# Mutating a nanobody against an alpha-L-rhamnosidase domain protein

The target is an alpha-L-rhamnosidase C-terminal domain-containing protein from Actinomycetes.

Target sequence: MLEGVLGVTVTGAGGSTVRIAPADAGLDHAVGTQWTERGQVGVDWTRTPHWVNTMVDVPVNVTATIALSVVPGSDYHLAGADVWYLGVQDGRALSRVGSGRSTSMAHQQH

Starting nanobody, numbered sequentially along the chain: QVQLQESGGGLVQPGGSLRLSCAASGLIDDNVAWSWYRQAPGKERELVATTNNPADYKQYADSVKGRFTISRDNAKNTVSLQMNSLKPEDTAVYYCNLLLARVYGDDDYWGQGTQVTVSS

The two are predicted to dock like this:
């Protein structure tokens, strides 16, 4: 279940992992921070009918999973240090990022 | 409820090889992401290699490209990491990770880790 407008959920003990999944509830954009035991997670996401772009700031000692809803065959673009594409699971393009600032973007494709 | 069991760690001289293995028990589907992480003393845990199903998409950290190979065996629900040309900087605890991204909650499973020590 997605939590909050920013879509940040703590998934690991002591805030060691978080999930970032932009909300599907009719919003085109959200920006903000959410506190965890290991610091603030910053999120800035924008959604159009054809793509979603998510920028994140991840505290030290935290690993984040970015999950973007996509259609089959979507292209996926990553920018930033320590960013890893994990493929598509259950309609979501997944990437894993370490601490620091990262950007991910998914395009729709027919 | 998936449990991961790692094996294959140990002590090896520089230039040597090790093969790590990780077996999953419980129900997993074919559309999962397997990863190996490592953590050296005093450092953040870092991703070393990843592969996913069904695309068999593989990625490696720059520090291990050409030396490490990730592979999986879907029939046995295992992932392996072949580590060749080992260097002292590869010394770390290596963790197996399995990610099942479901519509309702992600399932992010971690092994307990296996020590790899590369020492002259």

Every structure and effect described here is computed rather than measured, and comes from a prediction model's assessment of the interface.

1. N31L/A33I/T50W lowers predicted affinity. In the parent, the best design so far, CDR1 residues N31 and A33 rest against target Q89 and L86 respectively, and T50 in CDR2 meets target W84 and L86. The mutant cannot be placed reliably. Larger side chains may crowd this patch, but no single mutation can be blamed.

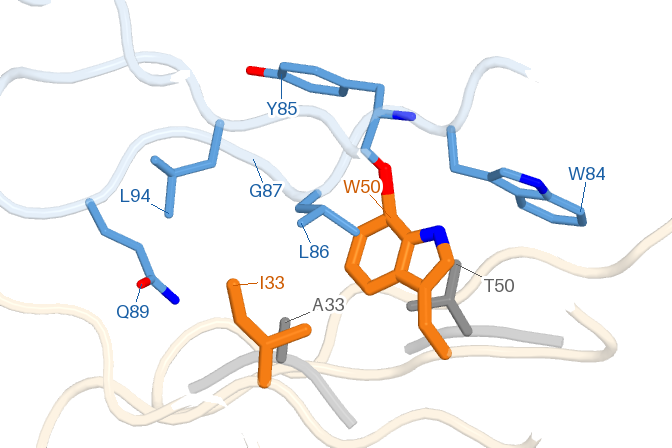
T50W and A33I near target W84, L86 and Q89, with old side chains gray, new ones orange and target residues blue. Each close-up shows one of several predicted models, with close polar atoms joined by dashes; the text goes by what most predictions agree on, which may be fewer bonds.

2. N52E/Q59L/D106N is predicted to be damaging. The parent's CDR2 residues N52 and Q59 hydrogen-bond to the target backbone at L86 and Y85, while D106 in CDR3 forms a salt bridge with target R19. Leucine has no hydrogen-bonding side chain and asparagine has no charge, but without a dependable mutant pose the cause stays open.

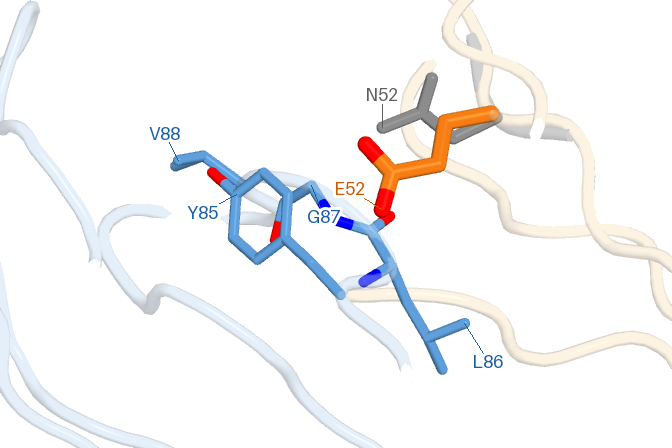
N52E, laid onto the parent's pose, beside target Y85, L86 and G87.

3. With L99A, predicted affinity is lower. L99 in CDR3 lightly brushes target T65, L86, Q89, L94 and R96, and the alanine mutant finds no convincing pose. Even a loosely fitting leucine may usefully cover this partly hydrophobic surface.

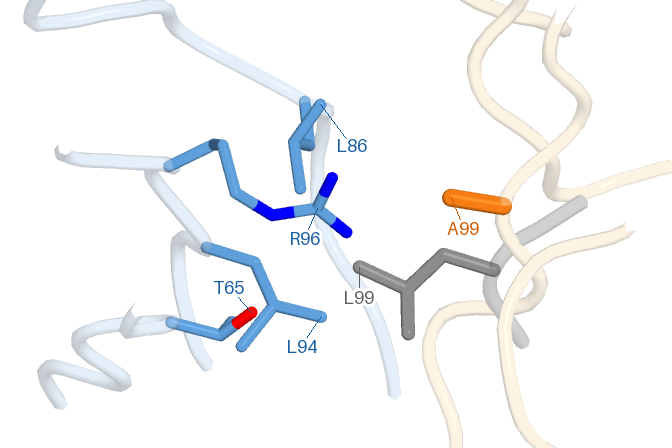
L99A among target T65, L86, L94 and R96.

4. T50S/D106S reduces predicted affinity. The binder gives up a methyl group beside target W84 and L86, along with the charge that pairs with target R19. Either loss could matter, and the modelled complex is too uncertain to separate them.

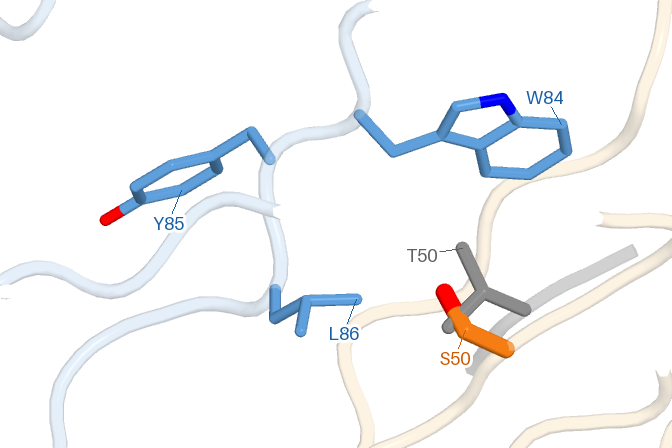
T50S beside target W84, Y85 and L86.

5. N31D/V32I/L99R is predicted to be damaging. Binder N31 and V32 lie by target Q89, and L99 lies near target R96. An arginine at 99 might repel R96, although this is conjecture because the mutant has no reliable placement.

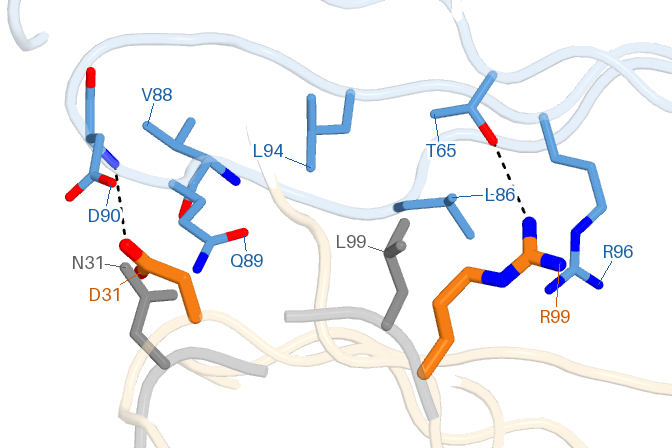
L99R and N31D near target L86, Q89 and R96.

6. For V32T/L99I/D106N, predicted affinity falls. The mutations alter two lightly engaged binder side chains and remove the charge facing target R19, and no clear pose emerges. D106 has again changed in company, so its own worth is unresolved.

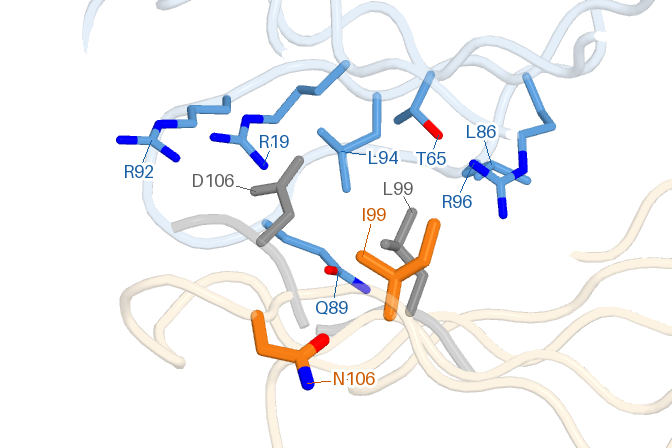
L99I and D106N near target R19, T65 and L94.

7. L100F/Y104H/D108F, all in CDR3, gives lower predicted affinity. In the parent, L100 grazes target Q89, Y104 has no lasting partner, and D108 forms a salt bridge with target R96. Losing that bridge is a plausible cause, though the mutant's position is uncertain.

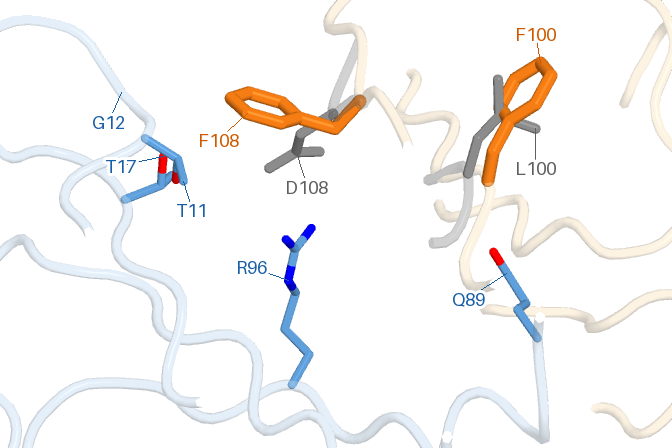
D108F and L100F, laid onto the parent's pose, near target T17, Q89 and R96.

8. L99Y is predicted to be advantageous and becomes the parent. Where leucine made only glancing contact, tyrosine packs against target T65, L86 and L94, and its backbone hydrogen-bonds to target Q89. Binder N31 loses its packing against Q89. The aromatic ring probably fills space that leucine leaves open, which also fits the result with alanine.

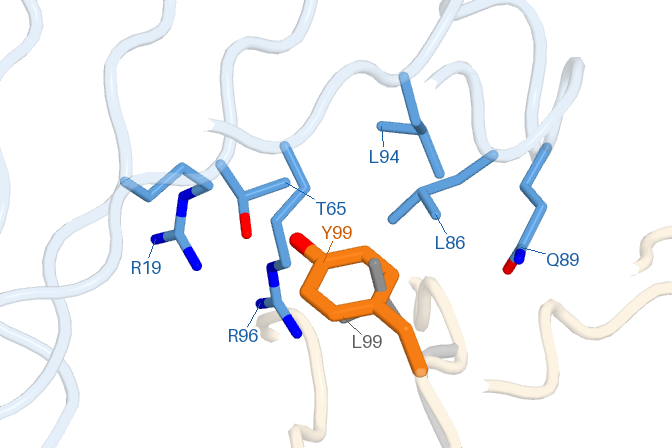
L99Y among target T65, L86, Q89 and L94.

9. P54N makes predicted affinity much lower. This CDR2 proline has no persistent target contact and the mutant cannot be placed with confidence, so contacts do not explain the drop. Proline restricts the backbone and may hold the loop in a useful shape.

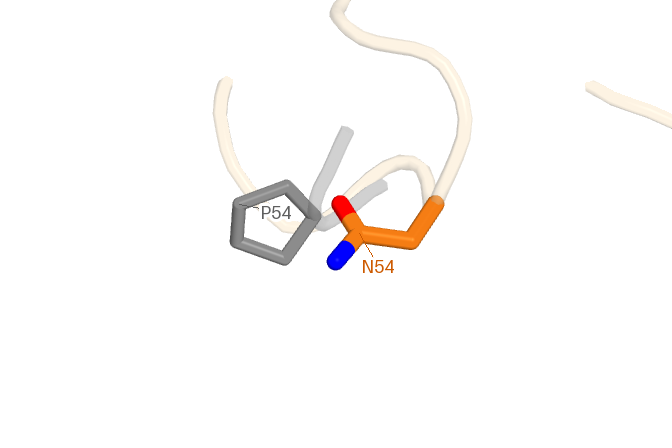
P54N, laid onto the parent's pose, with no target residue close enough to draw.

10. N31S is predicted to be damaging. In this parent, N31 only skims target V88 and Q89, and the serine mutant has no trustworthy pose. Such faint contacts offer little explanation.

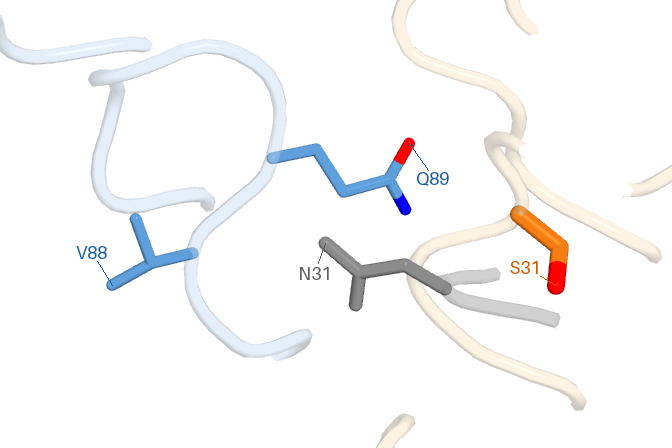
N31S, laid onto the parent's pose, beside target V88 and Q89.

11. L100D/A101D/D106Q raises predicted affinity, and all three mutations are carried forward. Binder D101 keeps alanine's contacts with target Q89, adds salt bridges to target R19 and R92, and packs against L94. Binder Q106 gives up the old bridge to R19, while position 100 remains peripheral. Elsewhere, binder N31 regains packing against Q89, Q59 bonds to the backbone of target V83, and N97 loses its bond to target R96. An acid seems better placed at 101, where it reaches both arginines, though this mutant does not isolate it.

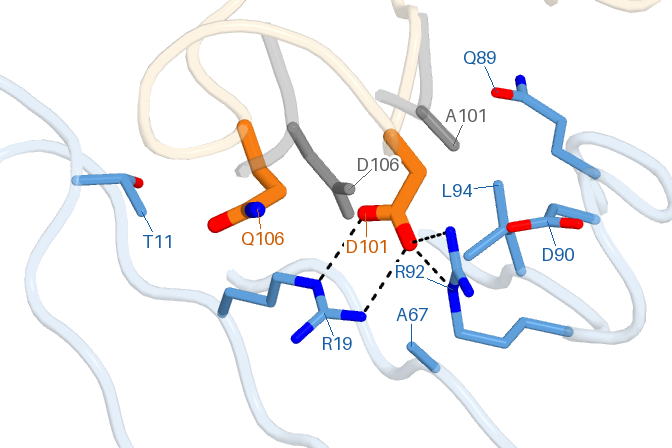
A101D and D106Q near target T11, R19, Q89 and R92.

12. G105R is predicted to be tolerated, with no clear change, and is not kept. The CDR3 glycine lies at the fringe of target T11, and arginine finds no steady partner. Framework E44 gains contacts with target V60, N61 and S99, while binder N31 loses packing against target Q89.

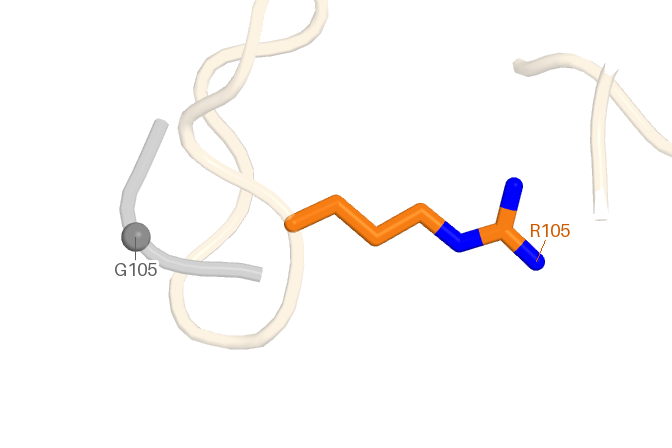
G105R, with the parent laid onto the mutant's pose and no target residue close enough to draw.

13. After Y99S, predicted affinity is far lower. Serine removes the ring that lies against target T65 and L94, and the model no longer settles on a pose. This single mutation supports the idea that position 99 needs bulk.

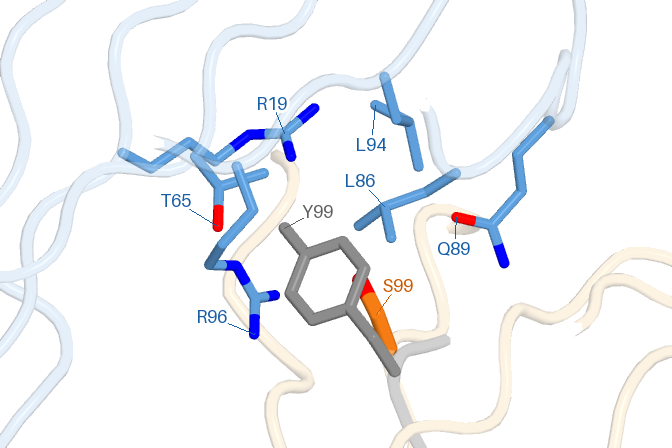
Y99S among target T65, L86, Q89 and L94.

14. V32A/D100E gives higher predicted affinity and becomes the parent. Both positions only graze target Q89 before and after, so their own contacts do not explain the gain. Binder N31 trades its packing against Q89 and its bond to target V88 for a backbone hydrogen bond to Q89, and framework E44 engages target V60 and N61. The binder may simply sit a little differently.

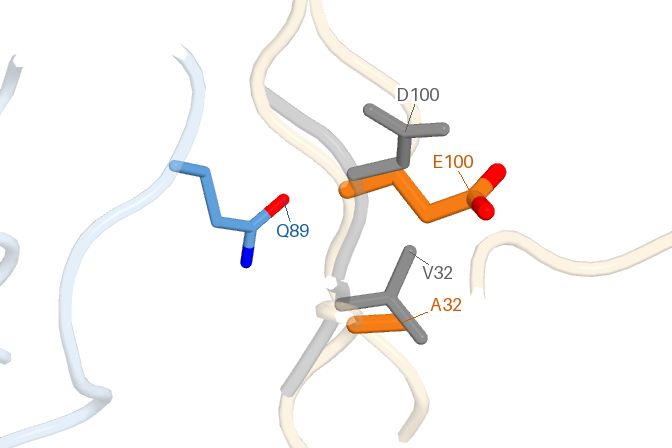
V32A and D100E beside target Q89.

15. N31D/D101K is predicted to be severely damaging. Binder D31 keeps the backbone bond to target Q89 and adds packing there. K101 loses the salt bridges to target R19 and R92 and brings a positive charge close to R19, while binder V103 loses its bond to target D90. Charge reversal is the likelier cause, and a new bridge from binder D107 to R19 does not make up the loss.

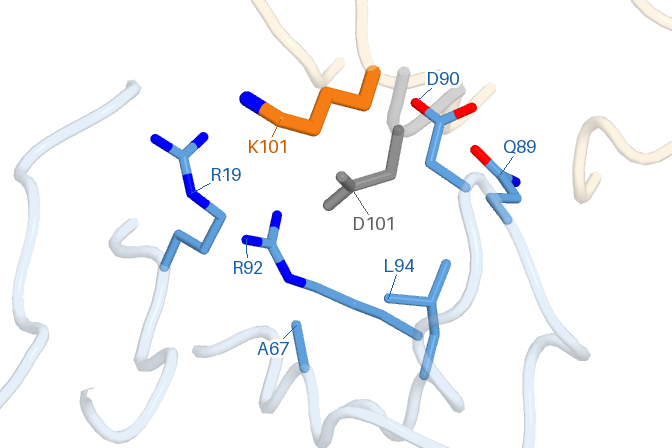
D101K near target R19, Q89 and R92.

16. D108Q lowers predicted affinity. The salt bridge to target R96 gives way to faint contact with target T17 and R96, and framework E44 loses its hold on target V60 and N61. Glutamine is polar but neutral, which suggests that the charge itself matters.

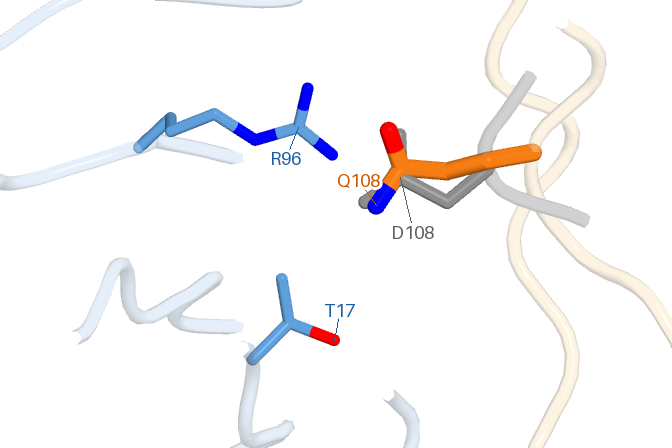
D108Q beside target T17 and R96.

17. Y99H/D101A/V103I is predicted to be damaging. Binder H99 packs against target T65 and L86 and hydrogen-bonds to R96, but no longer covers L94. A101 forfeits the bridges to target R19 and R92, and I103 loses valine's packing and backbone bond to target D90. Any of these CDR3 losses could contribute.

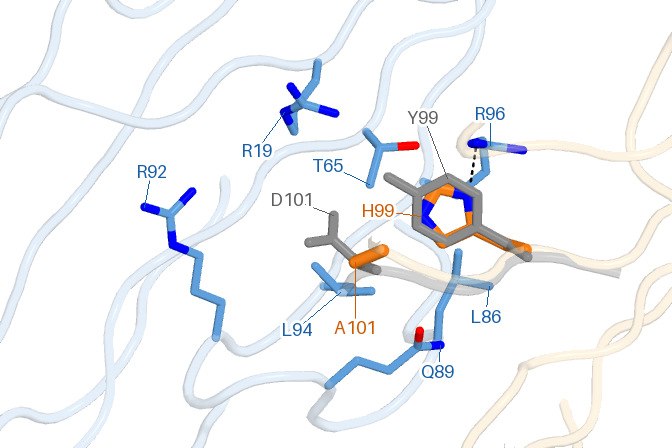
Y99H and D101A near target R19, T65, R92 and L94.

18. With Y57F/Y99S/D101E, predicted affinity drops sharply. F57 in CDR2 still rests on target Y85, and E101 preserves the bridges to target R19 and R92. Binder S99 hydrogen-bonds to target R96 but loses tyrosine's packing against T65, L94 and R96. Since Y99S alone caused a large drop in an earlier parent, the missing ring is the probable cause.

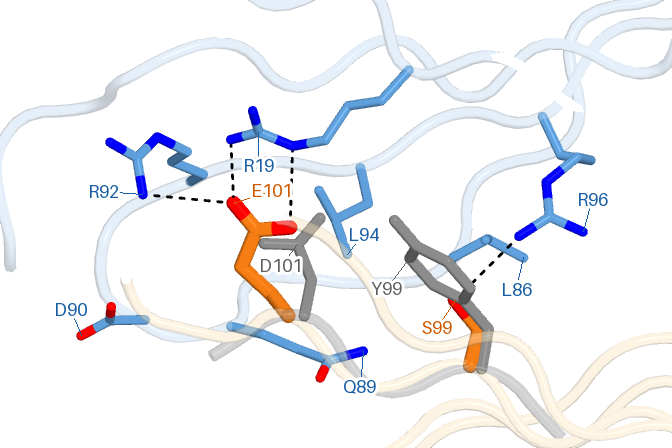
D101E and Y99S near target R19, R92, L94 and R96.

19. D108V leaves predicted affinity much lower. Valine loses the bridge to target R96 and makes no lasting contact of its own. Framework L47 also parts from R96, and E44 loses contacts with target V60 and N61. A nonpolar side chain appears to suit this charged site even less than glutamine does.

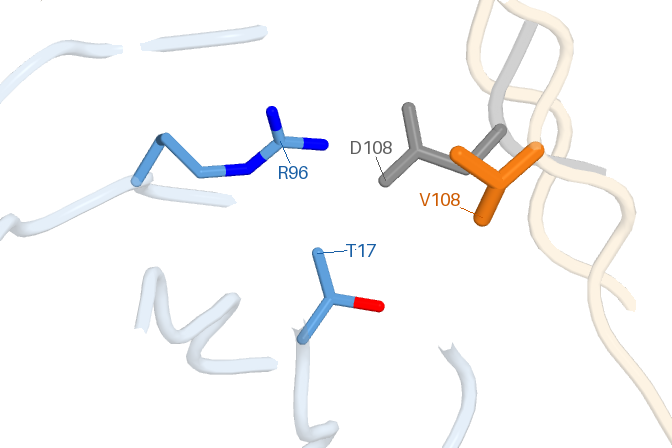
D108V beside target T17 and R96.

The best design is mutant 14, which carries V32A/L99Y/L100E/A101D/D106Q relative to the start. Its predicted affinity is far higher than the starting nanobody's, and its interface is modelled with moderate confidence.

Final sequence: QVQLQESGGGLVQPGGSLRLSCAASGLIDDNAAWSWYRQAPGKERELVATTNNPADYKQYADSVKGRFTISRDNAKNTVSLQMNSLKPEDTAVYYCNLYEDRVYGQDDYWGQGTQVTVSS

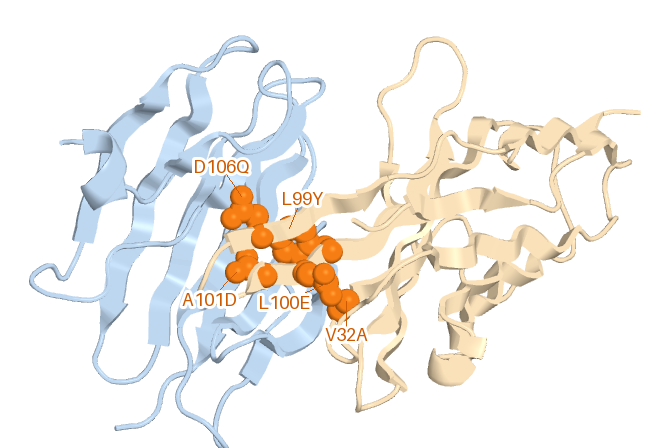
The final complex, with the target pale blue, the binder pale orange and side chains that differ from the start as orange spheres.

The predictions favor a binder whose CDR3 combines a large aromatic side chain with well-placed acids. Tyrosine at 99 covers target T65, L94 and R96, an acid at 101 pairs with target R19 and R92, and aspartate at 108 pairs with R96. The evidence is firmest for 99 and 108, which were mutated alone.

Around these, binder A33, L47, T50, N52, Y57 and Q59 cover the target's hydrophobic W84, Y85 and L86, with Q59 also bonding to the target backbone. The predictions favor leaving this patch as it is, although it was only changed in combinations, and keeping binder N31 and P54. They disfavor a small side chain at 99, a neutral one at 108 and, probably, a positive charge at 101 facing the target's arginines.